User: The target is ribonuclease VapC from Rhizobium: MRVIDSSAWIEWLTKSAAGTRLQAEIPERDQCIVPTIVQLELSKWLAREKDEEAVDSFIAYTATCMVVSLDTTLARRAAEISAAHKLATADAIIYATAERHDADILTCDAHFKDLERVIYIDKKD

The starting nanobody, numbered sequentially along its chain, is: QLQLQESGPGLVKPSETLSLTCTVSGGSVIEEFYGWSWIRQPPGKGLEWIGHIDDKGGTSYNPSLKNRVTISVDTSKNQFSLKLSSVTAADTAVYYCARSLFEGIPGPSRGQGTLVTVSS

Predicted starting complex, target first:
Amino acid sequence: MRVIDSSAWIEWLTKSAAGTRLQAEIPERDQCIVPTIVQLELSKWLAREKDEEAVDSFIAYTATCMVVSLDTTLARRAAEISAAHKLATADAIIYATAERHDADILTCDAHFKDLERVIYIDKKD
Amino acid sequence: QLQLQESGPGLVKPSETLSLTCTVSGGSVIEEFYGWSWIRQPPGKGLEWIGHIDDKGGTSYNPSLKNRVTISVDTSKNQFSLKLSSVTAADTAVYYCARSLFEGIPGPSRGQGTLVTVSS
Repeated sequence: MRVIDSSAWIEWLTKSAAGTRLQAEIPERDQCIVPTIVQLELSKWLAREKDEEAVDSFIAYTATCMVVSLDTTLARRAAEISAAHKLATADAIIYATAERHDADILTCDAHFKDLERVIYIDKKD
Repeated sequence: QLQLQESGPGLVKPSETLSLTCTVSGGSVIEEFYGWSWIRQPPGKGLEWIGHIDDKGGTSYNPSLKNRVTISVDTSKNQFSLKLSSVTAADTAVYYCARSLFEGIPGPSRGQGTLVTVSS
């Protein structure tokens, strides 16, 4: 089971150098956990950078994955994680979601770099 | 607006290669983020994904078609194509081309479909 962070989705969709390197780490859809905060962030980004058809296509793809909503227990745990690791709200929700499901996190965001459960792909190449 | 049109022979003999072309108008076959898919619907059955080519030329194919599939792009004609080799009667279907962001999930922009019959 693996969570793909918003930064990794963006690199994969743009086919950047980092997106090409992370391709081998993309899980099968039935092994992919999608926090709804990632759906929010990618929907905003795709609507801005492309069009509503791209947003609809992304939502349809993630619907074949394990979509996880932010519930009360997860929100409380994310608040603890945010304080403990100095993560922004969205990143803390993503981390808490991965922790709940005993999953790792595929990311290009350096804020995750040294944390447990993280597969970090550096964007600098 | 974006339009896709399938073209090719409606009748193909067994063991030969099925060859279809999708002509893209109102947009470019080279477009960031978007790739292109082929789908088919055998008579009385559901839609079956055949394969996809992404915006960088990477291909992905349905494993059940056992390497019989080739998808390619011709930028000079604003087209992409399907070749399906060694056809049998089981390959008789309505074939659709589609724009798609992800492999395995065709987008809403697709052609009207073309019937291909495999028969002696």

Expert: All structures and binding outcomes here are computed predictions, not laboratory measurements.

User: The first step is Phe102→Tyr in the binder's CDR3. The phenylalanine sits among target residues Trp9, Trp12, Leu13, Ser57, Phe58 and Tyr61. What happens?

Expert: The mutant underperforms the starting design in silico by a wide margin, so the start remains the reference. No reliable binding pose emerges, leaving no new contacts to inspect. This largely nonpolar pocket probably accommodates an added hydroxyl poorly.

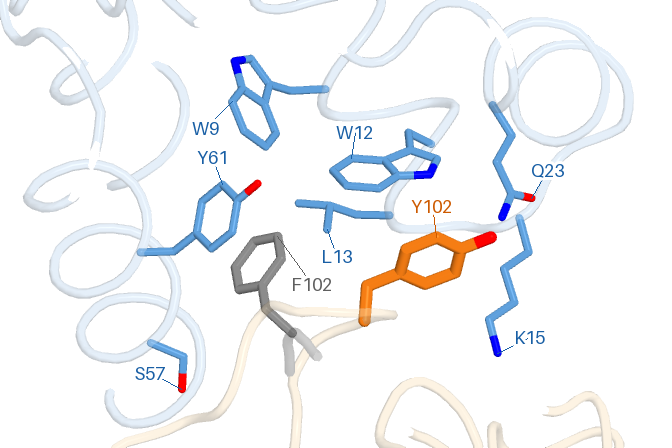
Phe102→Tyr, with the old side chain in gray, the new one in orange, and target residues including Trp9, Trp12, Leu13 and Tyr61 in blue. The close-ups each come from a single predicted structure, whose polar contacts are dashed; a bond that most other predictions lack is treated as absent in the text.

User: What about Phe33→Leu in CDR1, where the ring rests against the target's Thr14, Trp45, Leu46 and Lys50?

Expert: The modelled interface improves, and this becomes the reference. Leu33 keeps target Thr14, Trp45 and Lys50 and trades Leu46 for Leu13, while binder Phe102 loses contact with target Ser57. A smaller, branched hydrophobic side chain may fit this spot more comfortably.

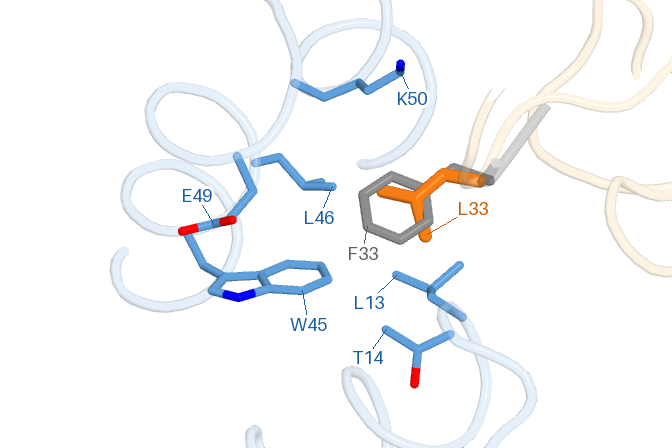
Phe33→Leu with target Leu13, Thr14, Trp45, Leu46 and Lys50.

User: Arg99 in CDR3 forms a salt bridge with target Glu53. How does Arg99→Ser fare?

Expert: It is strongly disfavored by the calculation and is dropped. The binder cannot be placed with confidence, but a likely cause is that serine has neither the charge nor the reach to pair with Glu53.

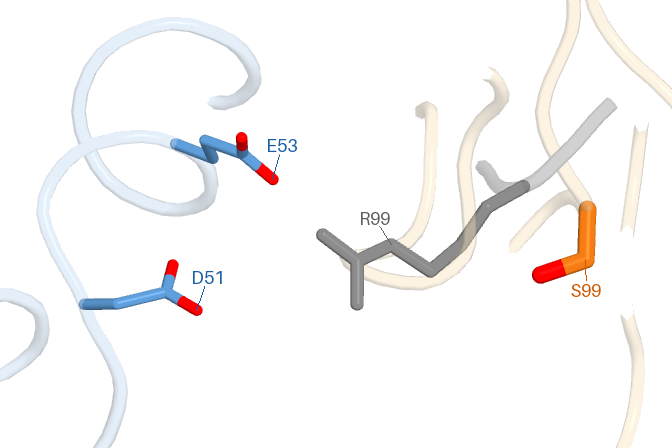
Arg99→Ser with target Asp51 and Glu53.

User: With Leu33 in place, binder Phe102 touches target Trp9, Trp12, Leu13, Phe58 and Tyr61. What does Phe102→Tyr do here?

Expert: The mutant is predicted to bind far more weakly than the reference, so phenylalanine stays. The pose is again uncertain, which suggests that Leu33 does nothing to make the hydroxyl acceptable.

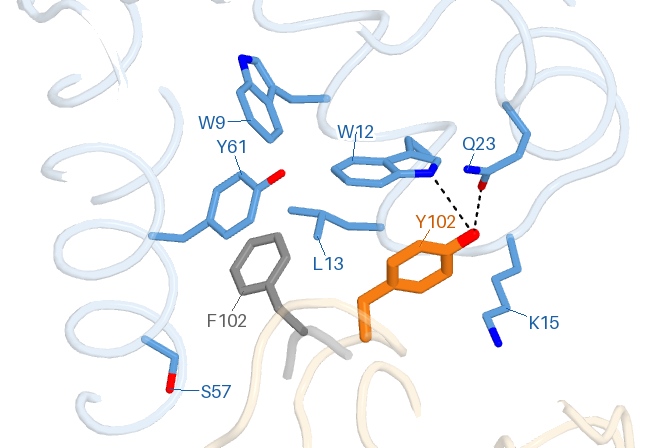
Phe102→Tyr with target Trp9, Trp12, Leu13 and Tyr61.

User: Tyr34 in CDR1 lies against target Lys50, Asp51, Glu53 and Ala54, hydrogen bonding to Asp51 and the Ala54 backbone. What comes of Tyr34→Ile?

Expert: The modelled interface deteriorates, and tyrosine is retained. Ile34 only grazes Lys50 and makes neither hydrogen bond, which plausibly explains the decline. Elsewhere, binder Phe102 exchanges target Trp12 for Ser57, and binder Ser109 adds a backbone hydrogen bond to target Glu53.

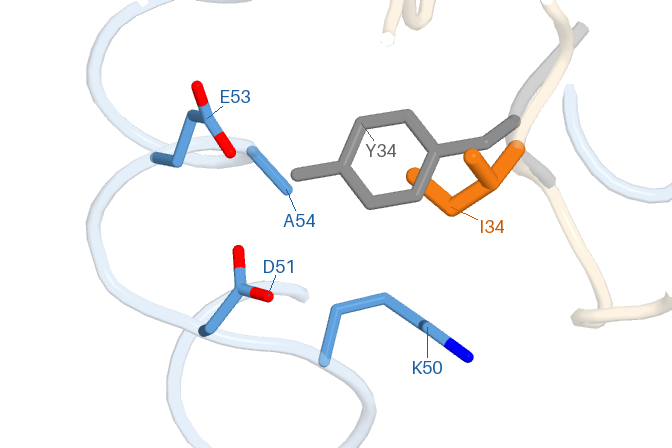
Tyr34→Ile with target Lys50, Asp51, Glu53 and Ala54.

User: And Ser109→Asp in CDR3, where the serine hydrogen bonds to target Glu53?

Expert: That mutation is expected to hurt and is not kept. The hydrogen bond gives way to a negative charge close to Glu53, and binder Pro108 also loses its contact with that glutamate. Repulsion between the carboxylates is the likely cause.

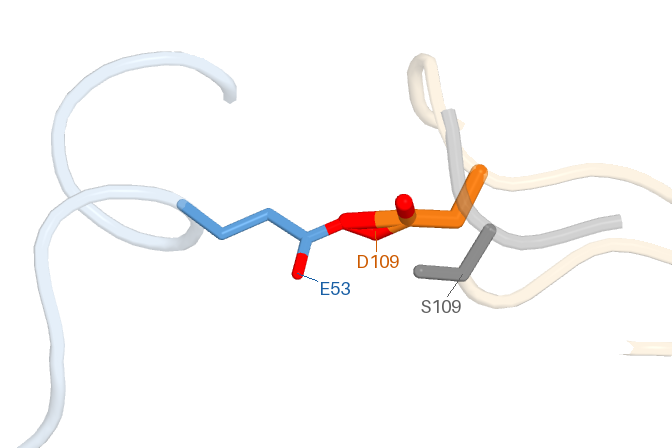
Ser109→Asp with target Glu53.

User: In CDR2, Asp55 makes a salt bridge with target Lys15. What is the effect of Asp55→Pro?

Expert: Predicted binding is essentially unchanged, so the reference stands. Pro55 has no lasting target contact, but binder Lys56 gains a hydrogen bond to the Lys15 backbone, and binder Leu101 reaches target Phe58. Either these compensate or the salt bridge contributes little.

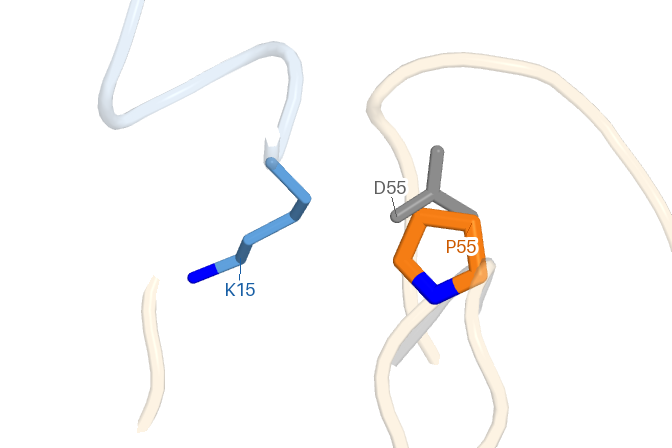
Asp55→Pro with target Lys15.

User: Its neighbor in the binder, Lys56, leans on target Lys15. How does Lys56→Asp compare?

Expert: It underperforms in silico and is set aside. Although opposite charges could attract, the aspartate forms no salt bridge and hardly reaches Lys15. The length of the binder's lysine may matter more here than charge matching.

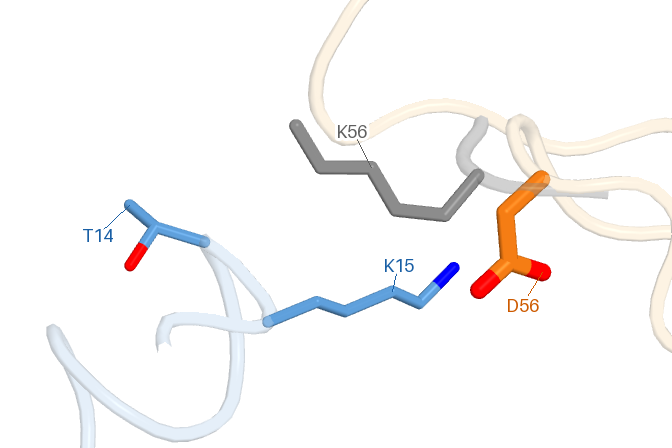
Lys56→Asp with target Thr14 and Lys15.

User: Glu32 in CDR1 hydrogen bonds through its backbone to target Lys50. What happens with Glu32→Trp?

Expert: This design is predicted to bind more tightly and becomes the reference, carrying both Trp32 and Leu33. The backbone hydrogen bond survives, and the tryptophan settles against target Trp45, Glu49 and Lys50. The gain probably comes from the broad indole ring covering surface that glutamate leaves unused.

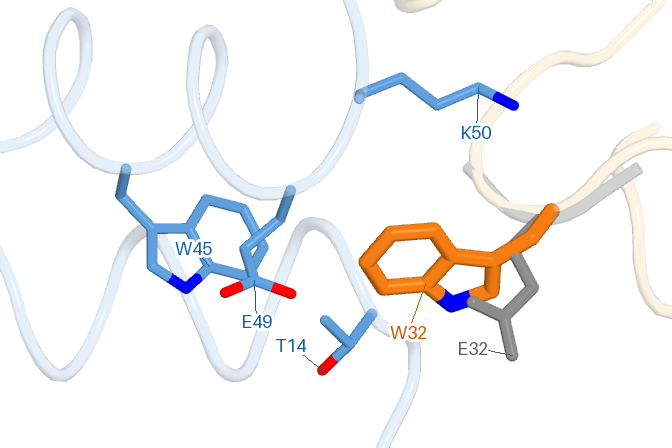
Glu32→Trp with target Trp45, Glu49 and Lys50.

User: Pro108 in CDR3 touches target Glu53. What does Pro108→Arg do?

Expert: It comes out about level in the calculation, so proline stays. Arg108 still touches Glu53, adds a backbone hydrogen bond to it and forms a salt bridge with target Asp56. Binder Ile105 gains target Ala60 and binder Ser109 gains a backbone hydrogen bond to Glu53, while binder Phe102 loses target Trp12. The contacts alone do not explain why these additions bring no net benefit.

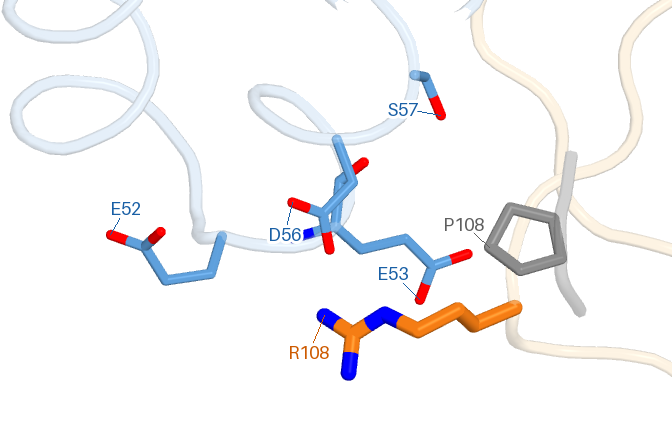
Pro108→Arg with target Glu53 and Asp56.

User: In the reference with Trp32, binder Phe102 contacts target Trp9, Trp12, Leu13, Ser57, Phe58 and Tyr61. How does Phe102→Tyr fare in this setting?

Expert: The calculation disfavors it, and the reference is unchanged. This time there is a pose to examine: Tyr102 hydrogen bonds to target Trp12 and Gln23, but its packing shrinks to Trp12 and Leu13. Satisfying the hydroxyl seems to cost the ring much of its pocket. Binder Asp55 also loses its salt bridge, while binder Lys56 bonds to the backbone of target Thr14 and binder Leu101 meets target Phe58.

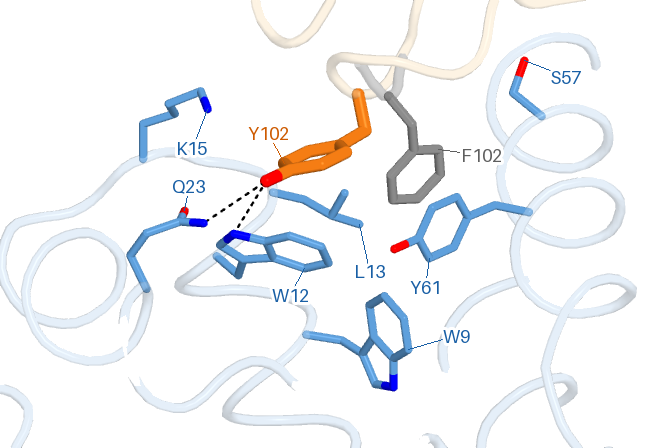
Phe102→Tyr with target Trp9, Trp12, Leu13, Gln23 and Tyr61.

User: Binder Lys56 still rests on target Lys15. What about Lys56→Asp on this reference?

Expert: Weaker binding is predicted, so lysine remains. As before, the aspartate makes only glancing contact with Lys15, consistent with a side chain too short for this position.

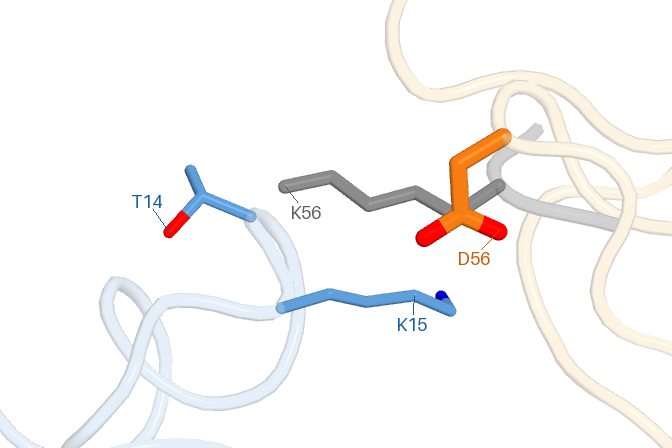
Lys56→Asp with target Thr14 and Lys15.

User: The next step is Arg99→Gln, at the binder arginine that pairs with target Glu53. What is the result?

Expert: The modelled interface deteriorates sharply, and arginine is kept. Gln99 holds no consistent contact with the target. Binder Leu33 also loses target Leu13, and binder Glu31 is no longer close to target Asp51. Since both serine and the longer glutamine fall far short, a neutral polar group appears unable to replace the salt bridge.

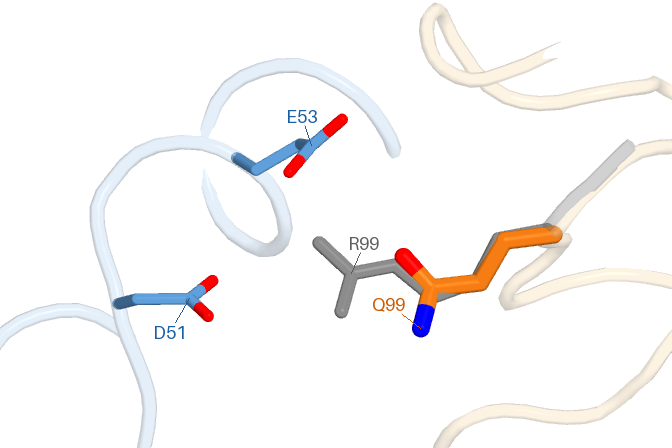
Arg99→Gln with target Asp51 and Glu53.

User: Glu31 in CDR1 lies against target Lys50 and forms a salt bridge with it, but also sits near the target's negative Asp51. How does Glu31→Arg turn out?

Expert: It is expected to hurt badly and is discarded. Arg31 loses both the packing and the salt bridge and puts a positive charge near Lys50. Pairing with that lysine apparently matters more than avoiding Asp51.

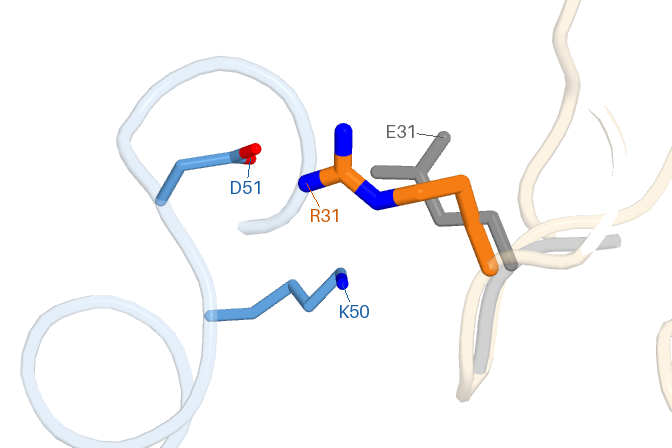
Glu31→Arg with target Lys50 and Asp51.

User: What about Asp54→Asn in CDR2, where the aspartate touches target Lys15?

Expert: It makes no appreciable difference in silico, and the reference keeps aspartate. Asn54 preserves the contact with Lys15, suggesting that the negative charge is dispensable when the shape is similar.

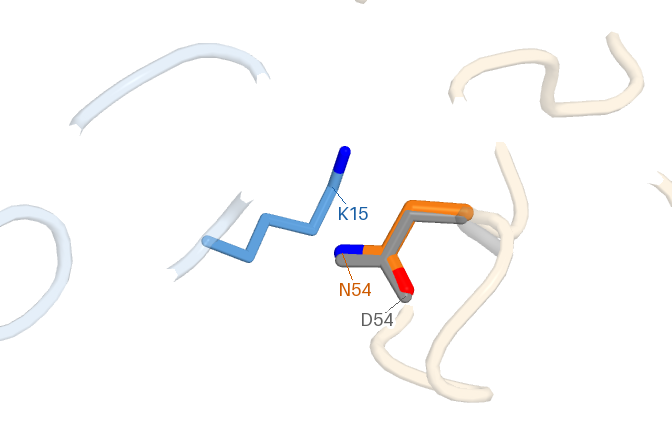
Asp54→Asn with target Lys15.

User: Ile105 in CDR3 sits against target Arg29 and Tyr61. What follows from Ile105→Phe?

Expert: The mutant outperforms the reference in silico and replaces it. Phe105 keeps target Tyr61, gives up Arg29 and adds Ala60 and Thr64, while binder Tyr34 loses contact with target Glu53. The larger, flat ring probably covers this helical surface better than isoleucine does.

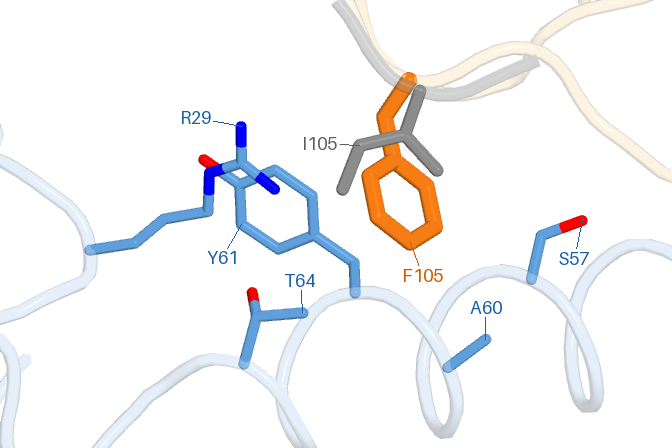
Ile105→Phe with target Arg29, Ala60, Tyr61 and Thr64.

User: Which design ranks highest overall?

Expert: It is the one combining Glu32→Trp, Phe33→Leu and Ile105→Phe, which is predicted to bind far more tightly than the start and has a confidently modelled interface. Its sequence is: QLQLQESGPGLVKPSETLSLTCTVSGGSVIEWLYGWSWIRQPPGKGLEWIGHIDDKGGTSYNPSLKNRVTISVDTSKNQFSLKLSSVTAADTAVYYCARSLFEGFPGPSRGQGTLVTVSS

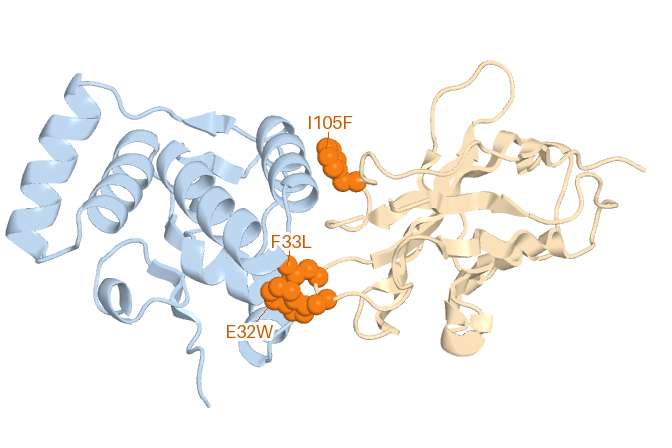
The whole final complex, with the target in pale blue, the binder in pale orange and the side chains that differ from the start as orange spheres.

User: What does this target want from a binder?

Expert: The predictions favor well-fitted hydrophobic side chains in CDR1 and CDR3. In CDR3, that means phenylalanine at 102 for the pocket formed by target Trp9, Trp12, Leu13, Phe58 and Tyr61, and another at 105 against target Ala60, Tyr61 and Thr64. In CDR1, it means tryptophan at 32 and leucine at 33, both beside target Trp45 and Lys50. A larger side chain is favored at 32 and a smaller one at 33, so fit seems to count for more than bulk.

They also favor specific polar partners: binder Arg99 for target Glu53, binder Glu31 for target Lys50, and binder Tyr34 for target Asp51 and the Ala54 backbone. Binder positions 54, 55 and 108 look more tolerant, though each is judged on a single mutation.

The changes to avoid in the binder, by these calculations, are above all a neutral residue at 99, a positive charge at 31 and a hydroxyl on the ring at 102. Isoleucine at 34 and aspartate at 56 or 109 are also expected to weaken binding.